Target, a PGG domain-containing protein from Brassica: MEAETDATKGQESKQQIRDEELFKAAESGNFLVFMSLSLQQLAKSISFRNKDGRSLLHVSASFGHSQIVKLLSSVDESKTVINSKDDEG

Starting antibody Fv (H: marks heavy-chain and L: light-chain residues, each numbered sequentially; target residues have no prefix): VH: EVQLVQSGAEVKKPGESLKISCRGSGYTSPSQVIGWVRQMPGKGLEWMGIIYIGKSNTRYSPSFQGQVTISADKSINTAYLQWSSLKASDTAMYYCARLEVDENSDYVYLAYWGQGTLVTVSS VL: DIQMTQSPSSLSASVGDRVTITCRASQSIDKNLNWYQQKPGKTPKLLIYAANILQSGVPSRFSGSGSGTDFTLTISSLQPEDFATYYCQQVGWFLSYSFGQGTKVEIK

Modelled complex:
């Protein structure tokens, strides 16, 4: 929530999307919310859990949003490769 | 209904700065993602980047990362494309478009386009 | 990263001809492929999204097919208003929306 109060970043230009909004997007299939995130923000979001302890990937899969599932899966795989320090190329 | 109105044509010299705008109206969706597309004279369409206006999250094409700045003012539903120092090679038509997601299938497309802003950079 | 390659880069055809334009993606994009039409001096117009879904108001002589890496736009009987440049575009989980280089359809 801190990002929404930072007045130095223009008209809320640097506000972070809250994890609640990401879970709503995963449930409703709003791929555009995820498409707007940086790779760093996407990688961080892999570890988010809702009040039921479910990940964004689980919520997306349970509601049948294959585009979001594929995005989140590919980011999770890239995070693993980056941690191994291999060049993805 | 959904309309994207871009700022007018610009004639500039190399080294000058420029900020062009894309103002939207008629939106019914809370999700507003605007993409910028360049078309150099006689050439094809090139994606530049997107912005989620409400949160100002941005993503750039690798070809344009560090070359332009995409920003927004959500209070007037406007996206911006900005150069700090124009080059002659920046001469092009610049379109904004709203990214749409199909509610039932989650496929993404660009159904609504601004009219374009012609930017001419010459000595 | 996803390279979209259209073929041919230009073609000449007569009214009434069947026209086929192809688009190849450098990796599988499933059905995340759109087709746009652009006439000189005009904004691009969406024709087809999701490889084969016709946008509202687009004439039925336009059709799309394909999945994975190879896609086709077909105009079953070319009309005078169809002389334009056509672009394919991928947009999906690769977090990009790359365009093909375009195919110009001209009067023979």
């Amino acid at each position: 929530m801190e990002a929404e109060t930072d007045a130095t970043k223009g008209q809320e230009s640097k506000q972070q999307i809250r994890d609640e909004e990401l879970f709503k997007a995963a449930e409703s299939g709003n791929f555009l919310v995820f498409m707007s995130l940086s790779l760093q923000q996407l990688a961080k979001s892999i570890s988010f859990r809702n009040k039921d302890g479910r990940s964004l990937l689980h919520v997306s899969a349970s509601f049948g949003h294959s585009q979001i599932v594929k995005l989140l899966s590919s980011v999770d795989e890239s995070k693993t490769v980056i941690n191994s320090k291999d060049d993805e190329g | 209904e959904v309309q994207l109105v871009q700022s007018g044509a610009e004639v500039k010299k190399p080294g000058e700065s420029l900020k062009i705008s894309c103002r939207g109206s008629g939106y019914t969706s809370p999700s507003q993602v605007i993409g910028w597309v360049r078309q150099m004279p006689g050439k094809g369409l090139e994606w530049m980047g997107i912005i989620y206006i409400g949160k100002s999250n941005t993503r750039y094409s690798p070809s344009f990362q560090g070359q332009v700045t995409i920003s927004a003012d959500k209070s007037i539903n406007t996206a911006y494309l900005q150069w700090s120092s124009l080059k002659a090679s920046d001469t092009a038509m610049y379109y904004c478009a709203r990214l749409e997601v199909d509610e039932n299938s989650d496929y993404v497309y660009l159904a609504y386009w601004g009219q374009g802003t012609l930017v001419t950079v010459s000595s | 990263d996803i390279q979209m390659t259209q073929s041919p880069s230009s073609l000449s055809a007569s009214v009434g001809d069947r026209v086929t334009i192809t688009c190849r993606a450098s990796q599988s994009i499933d059905k995340n492929l759109n087709w746009y039409q652009q006439k000189p001096g005009k904004t691009p117009k969406l024709l087809i999204y999701a490889a084969n879904i016709l946008q509202s108001g687009v004439p039925s002589r336009f059709s799309g097919s394909g999945s994975g890496t190879d896609f086709t736009l077909t105009i079953s009987s070319l009309q005078p208003e169809d002389f334009a440049t056509y672009y394919c575009q991928q947009v999906g989980w690769f977090l990009s929306y790359s365009f093909g280089q375009g195919t110009k359809v001209e009067i023979k």

All structures and binding effects described here are predicted by computation, and none has been measured.

## Variant 1: both CDR3 loops

H:N104G/L:Y97W changes a CDR-H3 asparagine with no steady target contact and a CDR-L3 tyrosine that only grazes M35. The pair is expected to reduce affinity sharply. No reliable pose emerges, so contacts cannot explain the loss. Glycine may loosen the loop, or tryptophan may crowd its neighbors.

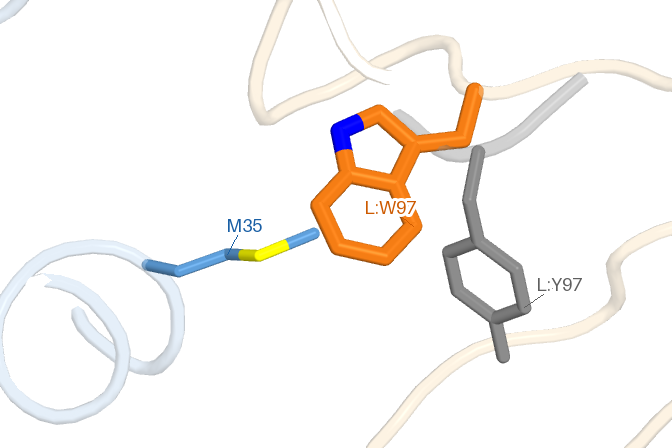
L:Y97W near M35, laid onto the parent's pose, with the old side chain gray, the new one orange and target residues blue. The close-ups each come from a single predicted structure, whose polar contacts are dashed; the text follows the consensus of the predictions, so the two can differ.

## Variant 2: within CDR-H3

H:V101N/H:N104G combines the same glycine with replacement of a valine that rests against L32. A large loss of affinity is expected, again without a dependable pose. H:N104G is common to both variants, which suggests that the asparagine supports the loop's shape, though it is never tested alone.

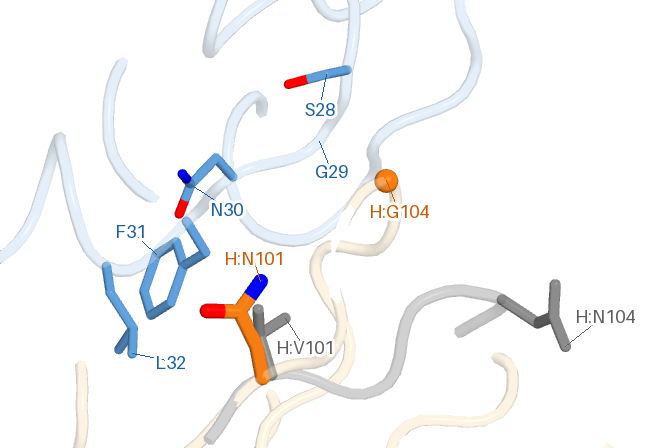
H:V101N/H:N104G beside target residues S28 through L32.

## Variant 3: around L32 and M35

In H:V101N/L:L95P/L:Y97W, the outgoing valine contacts L32, the leucine lies against M35 and L71, and the tyrosine brushes M35. This combination is expected to enhance affinity, and it becomes the parent.

The pose shifts. H:N101 hydrogen-bonds to the backbone of G29, F31 and L32 while packing against N30 and L32. L:W97 settles against M35, and L:P95 has no steady contact. H:N57 gains a hydrogen bond to the S36 backbone, and H:D106 reaches G29 and F31. E21 loses its hydrogen bond to H:Y52 and its salt bridge to H:K55. An amide suited to exposed backbone and a larger ring against methionine plausibly outweigh these losses, but no single substitution can be credited.

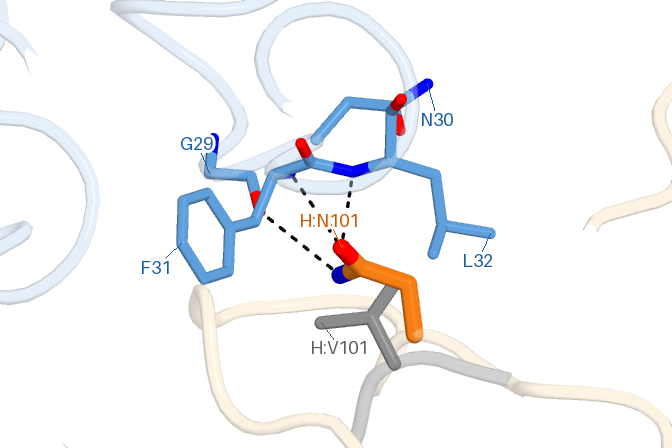
H:V101N with G29, N30, F31 and L32.

## Variant 4: CDR-H2 and CDR-L3

H:K55R/L:W97L alters a lysine at the fringe of S36 and L37, along with the tryptophan on M35. The change is expected to hurt considerably. H:R55 ends up near the like-charged R18, and L:L97 makes no lasting contact. Charge repulsion and poorer coverage of M35 could both contribute.

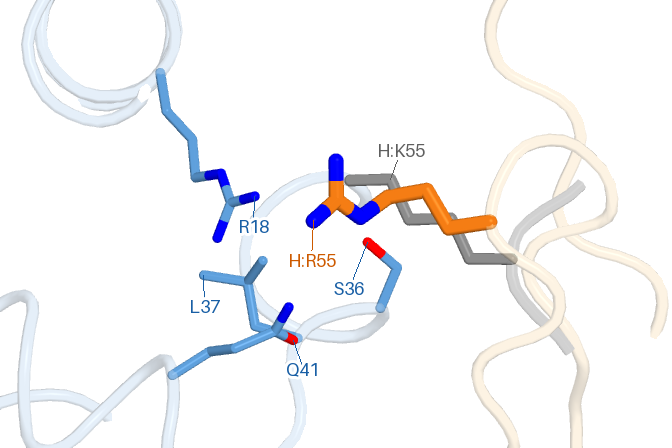
H:K55R with R18, S36, L37 and Q41.

## Variant 5: three light-chain positions

L:N32S/L:W93E/L:F94T replaces the CDR-L1 asparagine against Q67, the tryptophan against K70, and the phenylalanine against M35 and L71. Affinity is expected to fall steeply. L:S32 hydrogen-bonds to Q67 and L:T94 contacts F31 and M35, but L:E93 forms no steady interaction, despite being opposite in charge to K70. H:L99 also leaves M35. Small or charged side chains probably cannot replace the nonpolar surface of the aromatic rings.

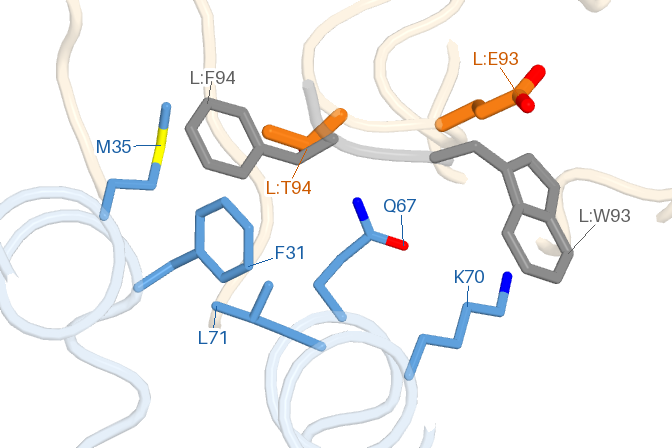
L:W93E/L:F94T with F31, M35, Q67, K70 and L71.

## Variant 6: CDR-L1 and CDR-L3

L:N32S/L:F94V again changes the residues facing Q67 and M35/L71, this time leaving L:W93 in place. It is expected to reduce affinity. L:S32 only skims Q67, L:V94 has no stable contact, and the backbone hydrogen bond from L:V91 to Q67 disappears. Valine is probably too short to stand in for phenylalanine. The loss is milder than in variant 5, consistent with a useful role for L:W93, although position 94 also differs.

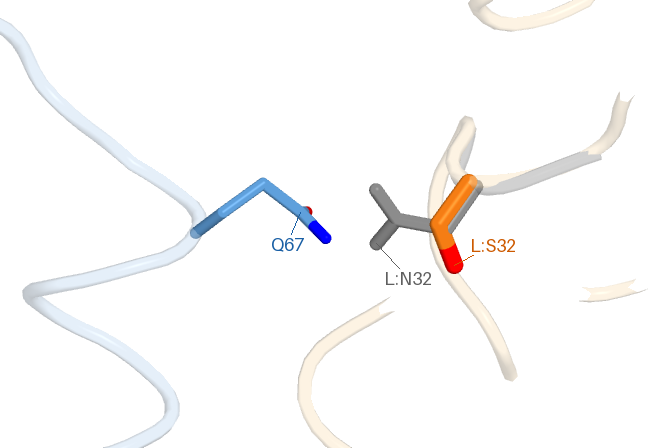
L:N32S beside Q67, with the parent laid onto the variant's pose.

## Variant 7: within CDR-H2

H:Y52G/H:K55N removes a tyrosine lying against S36 and the lysine that brushes S36 and L37. These substitutions are expected to help, and both are carried forward in the new parent.

H:G52 makes little contact, but H:N55 hydrogen-bonds to the S36 backbone. H:N57 adds a hydrogen bond to Q41, and H:V108 now reaches M35. Removing the ring may let the loop place its neutral amides against the helix end. Both old residues had already lost their contacts with E21, so there may have been little to give up.

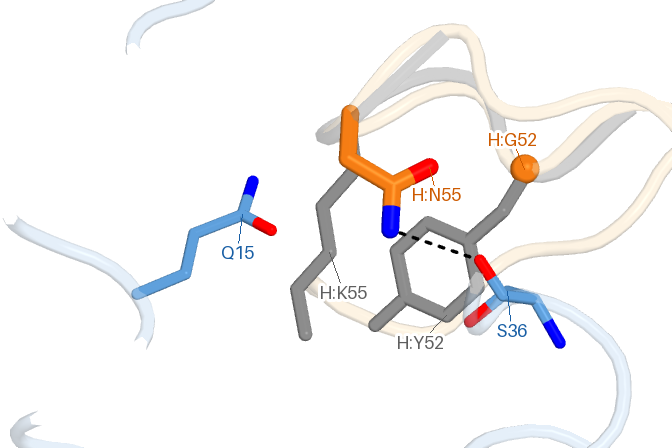
H:Y52G/H:K55N with Q15 and S36, the parent laid onto the variant's pose.

## Variant 8: both sides of the interface

H:N57K/L:G92V/L:F94N changes the asparagine bonded to Q41 and the S36 backbone, a glycine whose backbone bonds to K70, and the phenylalanine, which now lies on F31 and M35. The expected result is a major reduction in affinity. With no trustworthy pose, the cause is uncertain, though each substitution disturbs an established contact.

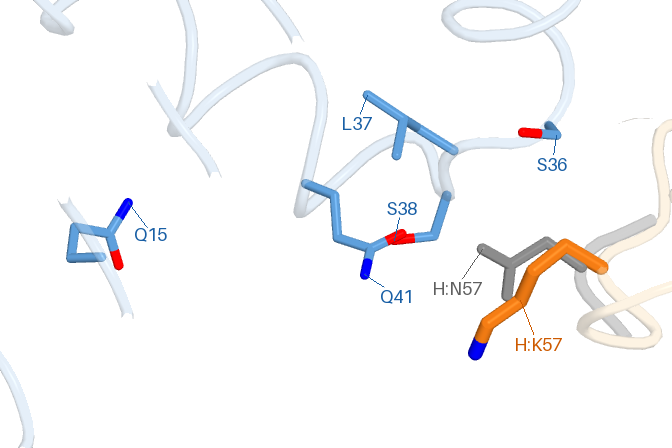
H:N57K with Q15, S36, L37, S38 and Q41.

## Variant 9: CDR-H2 and CDR-H3

H:N55T/H:V108F replaces the other asparagine bonded to the S36 backbone and a valine nestled among F31, L32 and M35. This is expected to hurt badly, and the complex cannot be placed with confidence. Phenylalanine may be too large for the valine's space, while threonine may not reach S36.

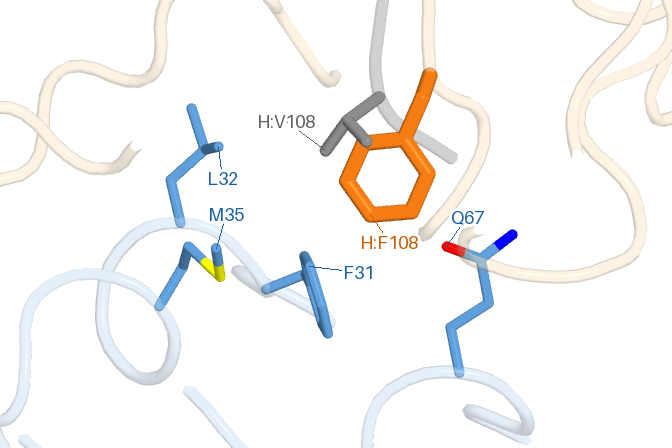
H:V108F with F31, L32, M35 and Q67.

## Variant 10: two asparagines

H:N101S/L:N32A shortens the side chain bonded to the G29, F31 and L32 backbone and the one resting on Q67. Affinity is expected to stay about the same, and the parent is retained.

Both new residues make only marginal contact. However, H:N104 forms a backbone-to-backbone hydrogen bond with S28, and Q67 gains a hydrogen bond from L:D30 and packing from H:Y107. These may compensate, so neither asparagine appears indispensable.

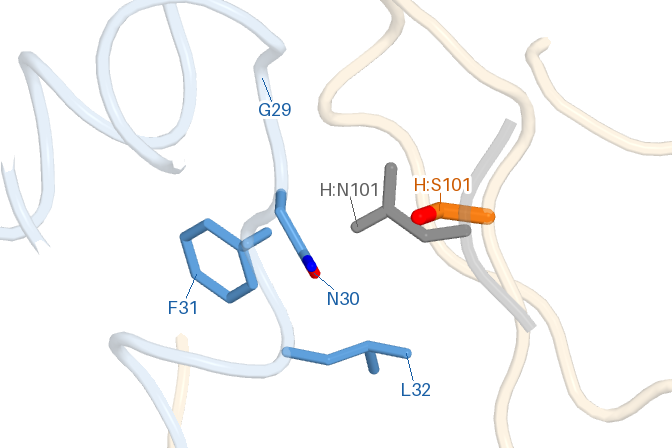
H:N101S with G29, N30, F31 and L32.

## Variant 11: around M35 and S36

H:I50E/H:G52D/L:F94L alters the isoleucine against M35, the glycine near S36, and the phenylalanine on F31 and M35. It is expected to reduce affinity substantially. H:D52 contacts S36, and H:R59 bonds to the backbone of M35 and L37, but H:E50 and L:L94 only graze M35. H:V108 loses M35 as well, and L:G92 loses its bond to K70. Trading the methionine's hydrophobic surroundings for nearby charge is a likely cost.

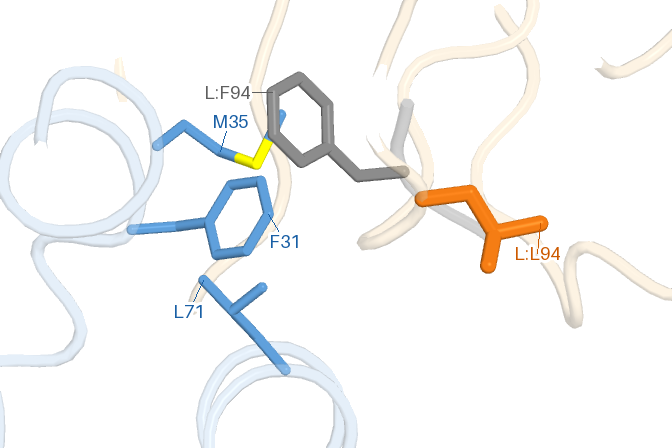
L:F94L with F31, M35 and L71.

## Variant 12: two serines and a glycine

In H:S31G/H:S105T/L:G92V, the CDR-H1 serine lightly touches N30, L32 and V33, the CDR-H3 serine skims S28, G29 and H65, and the glycine's backbone bonds to K70. The variant is expected to hurt. H:G31 and H:T105 remain peripheral, while L:V92 packs against K70 without the hydrogen bond. That exchange is the clearest change and may explain the loss.

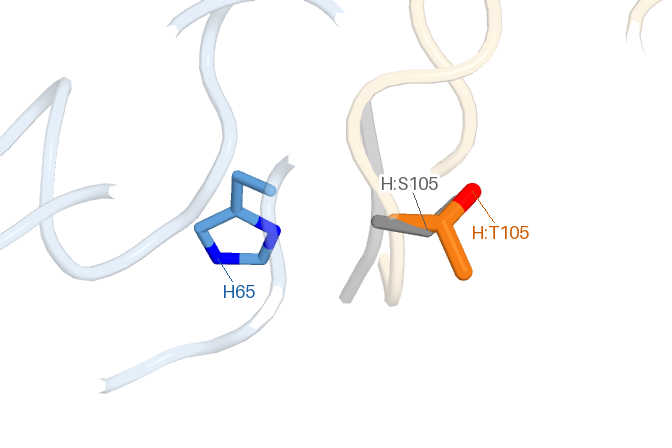
H:S105T beside H65.

## Variant 13: both CDR1 loops

H:S31N/L:N32K enlarges the serine at the edge of N30, L32 and V33 and the asparagine on Q67. Affinity is expected to drop markedly. H:N31 hydrogen-bonds to S36, and L:K32 bonds to S66 while still contacting Q67. But the pose shifts, taking H:N57's bonds to S36 and Q41 and H:R59's packing on L39 with it. The new bonds appear to come at the expense of a better CDR-H2 arrangement.

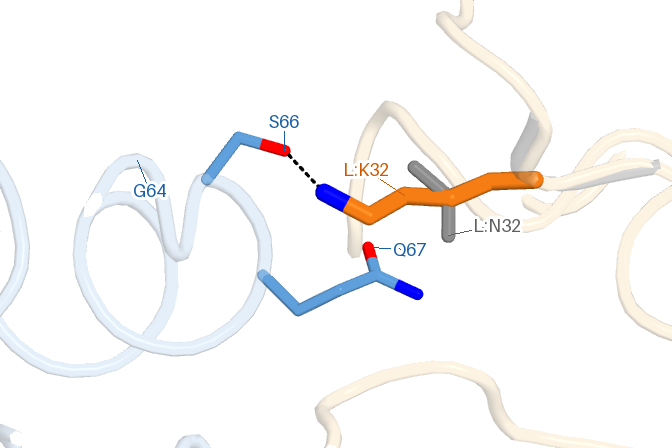
L:N32K with G64, S66 and Q67, the parent laid onto the variant's pose.

## Variant 14: CDR-H1 and CDR-H2

H:S31D/H:N57K puts charges in place of the same peripheral serine and the asparagine bonded to S36 and Q41. The pair is expected to hurt greatly. H:D31 hydrogen-bonds to N30 and contacts V33, but H:K57 hardly engages S36 or Q41. As in variant 13, a large predicted loss accompanies the loss of H:N57's bonds, suggesting that its short amide fits this site well.

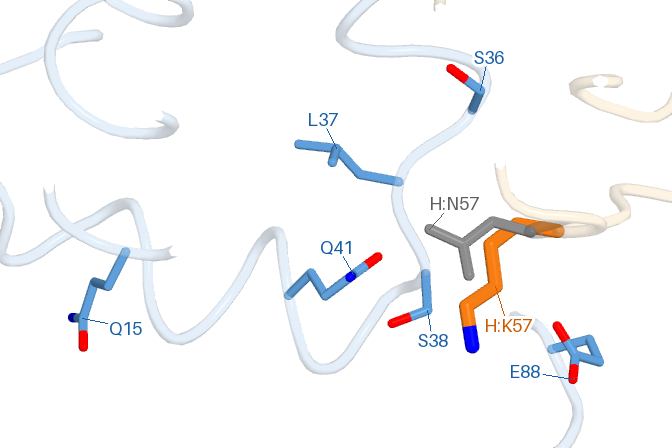
H:N57K with Q15, S36, L37, S38, Q41 and E88.

## Variant 15: an aspartate and a phenylalanine

H:D106G/L:F94W changes the phenylalanine on F31 and M35 and an aspartate that bonds to the backbone of S66, Q67 and I68. The aspartate also packs against G29, F31, H65, Q67 and I68. A severe reduction in affinity is expected, and no convincing pose remains. Carboxylates suit the exposed backbone NH groups at the start of a helix, so glycine probably removes an anchor. The bulkier tryptophan may contribute too.

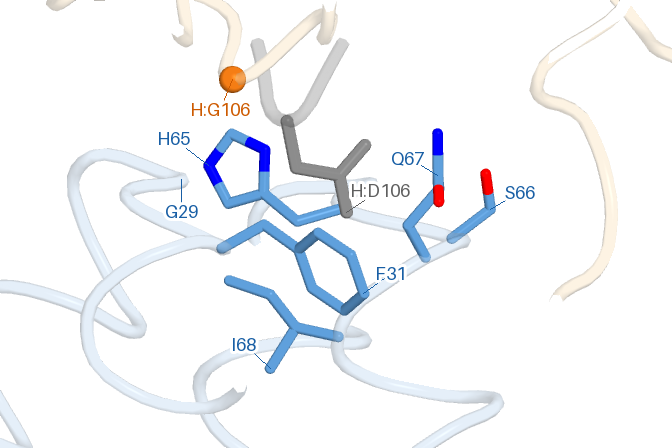
H:D106G with G29, F31 and H65 through I68.

## The best design

Variant 7 is the best overall, carrying H:Y52G/H:K55N/H:V101N/L:L95P/L:Y97W. Its interface is confidently modelled, and it is expected to enhance affinity greatly over the starting antibody.

Final sequence: VH: EVQLVQSGAEVKKPGESLKISCRGSGYTSPSQVIGWVRQMPGKGLEWMGIIGIGNSNTRYSPSFQGQVTISADKSINTAYLQWSSLKASDTAMYYCARLENDENSDYVYLAYWGQGTLVTVSS VL: DIQMTQSPSSLSASVGDRVTITCRASQSIDKNLNWYQQKPGKTPKLLIYAANILQSGVPSRFSGSGSGTDFTLTISSLQPEDFATYYCQQVGWFPSWSFGQGTKVEIK

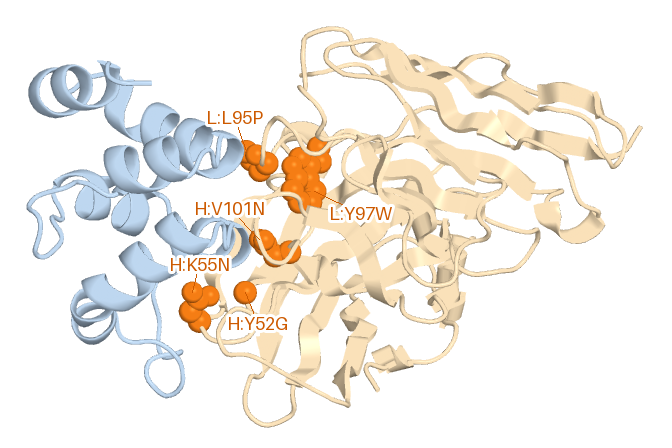
The final complex, with the target pale blue, the binder pale orange and side chains that differ from the start shown as orange spheres.

## What the predictions favor

The predictions favor hydrophobic coverage of F31, L32 and M35. H:V33, H:I50, H:L99 and H:V108 supply aliphatic side chains, while L:F94 and L:W97 supply rings. Nearby, L:W93 covers K70.

Around this patch, they favor short polar side chains that meet the target's backbone: an aspartate at H:106 for S66 through I68, and asparagines at H:55 and H:57 for S36, with H:57 also reaching Q41. Glycine suits H:52 alongside H:N55, and L:G92 preserves a backbone bond to K70. H:101 and L:32 appear more flexible, tolerating serine and alanine together.

The changes to avoid are arginine at H:55 near R18, lysine at H:57, glycine at H:104 or H:106, charge or extra bulk against the hydrophobic patch, and loss of the CDR-L3 aromatics. Each was tested alongside other substitutions, so individual blame remains an inference. New hydrogen bonds at the rim are not expected to pay off when established contacts are lost with them.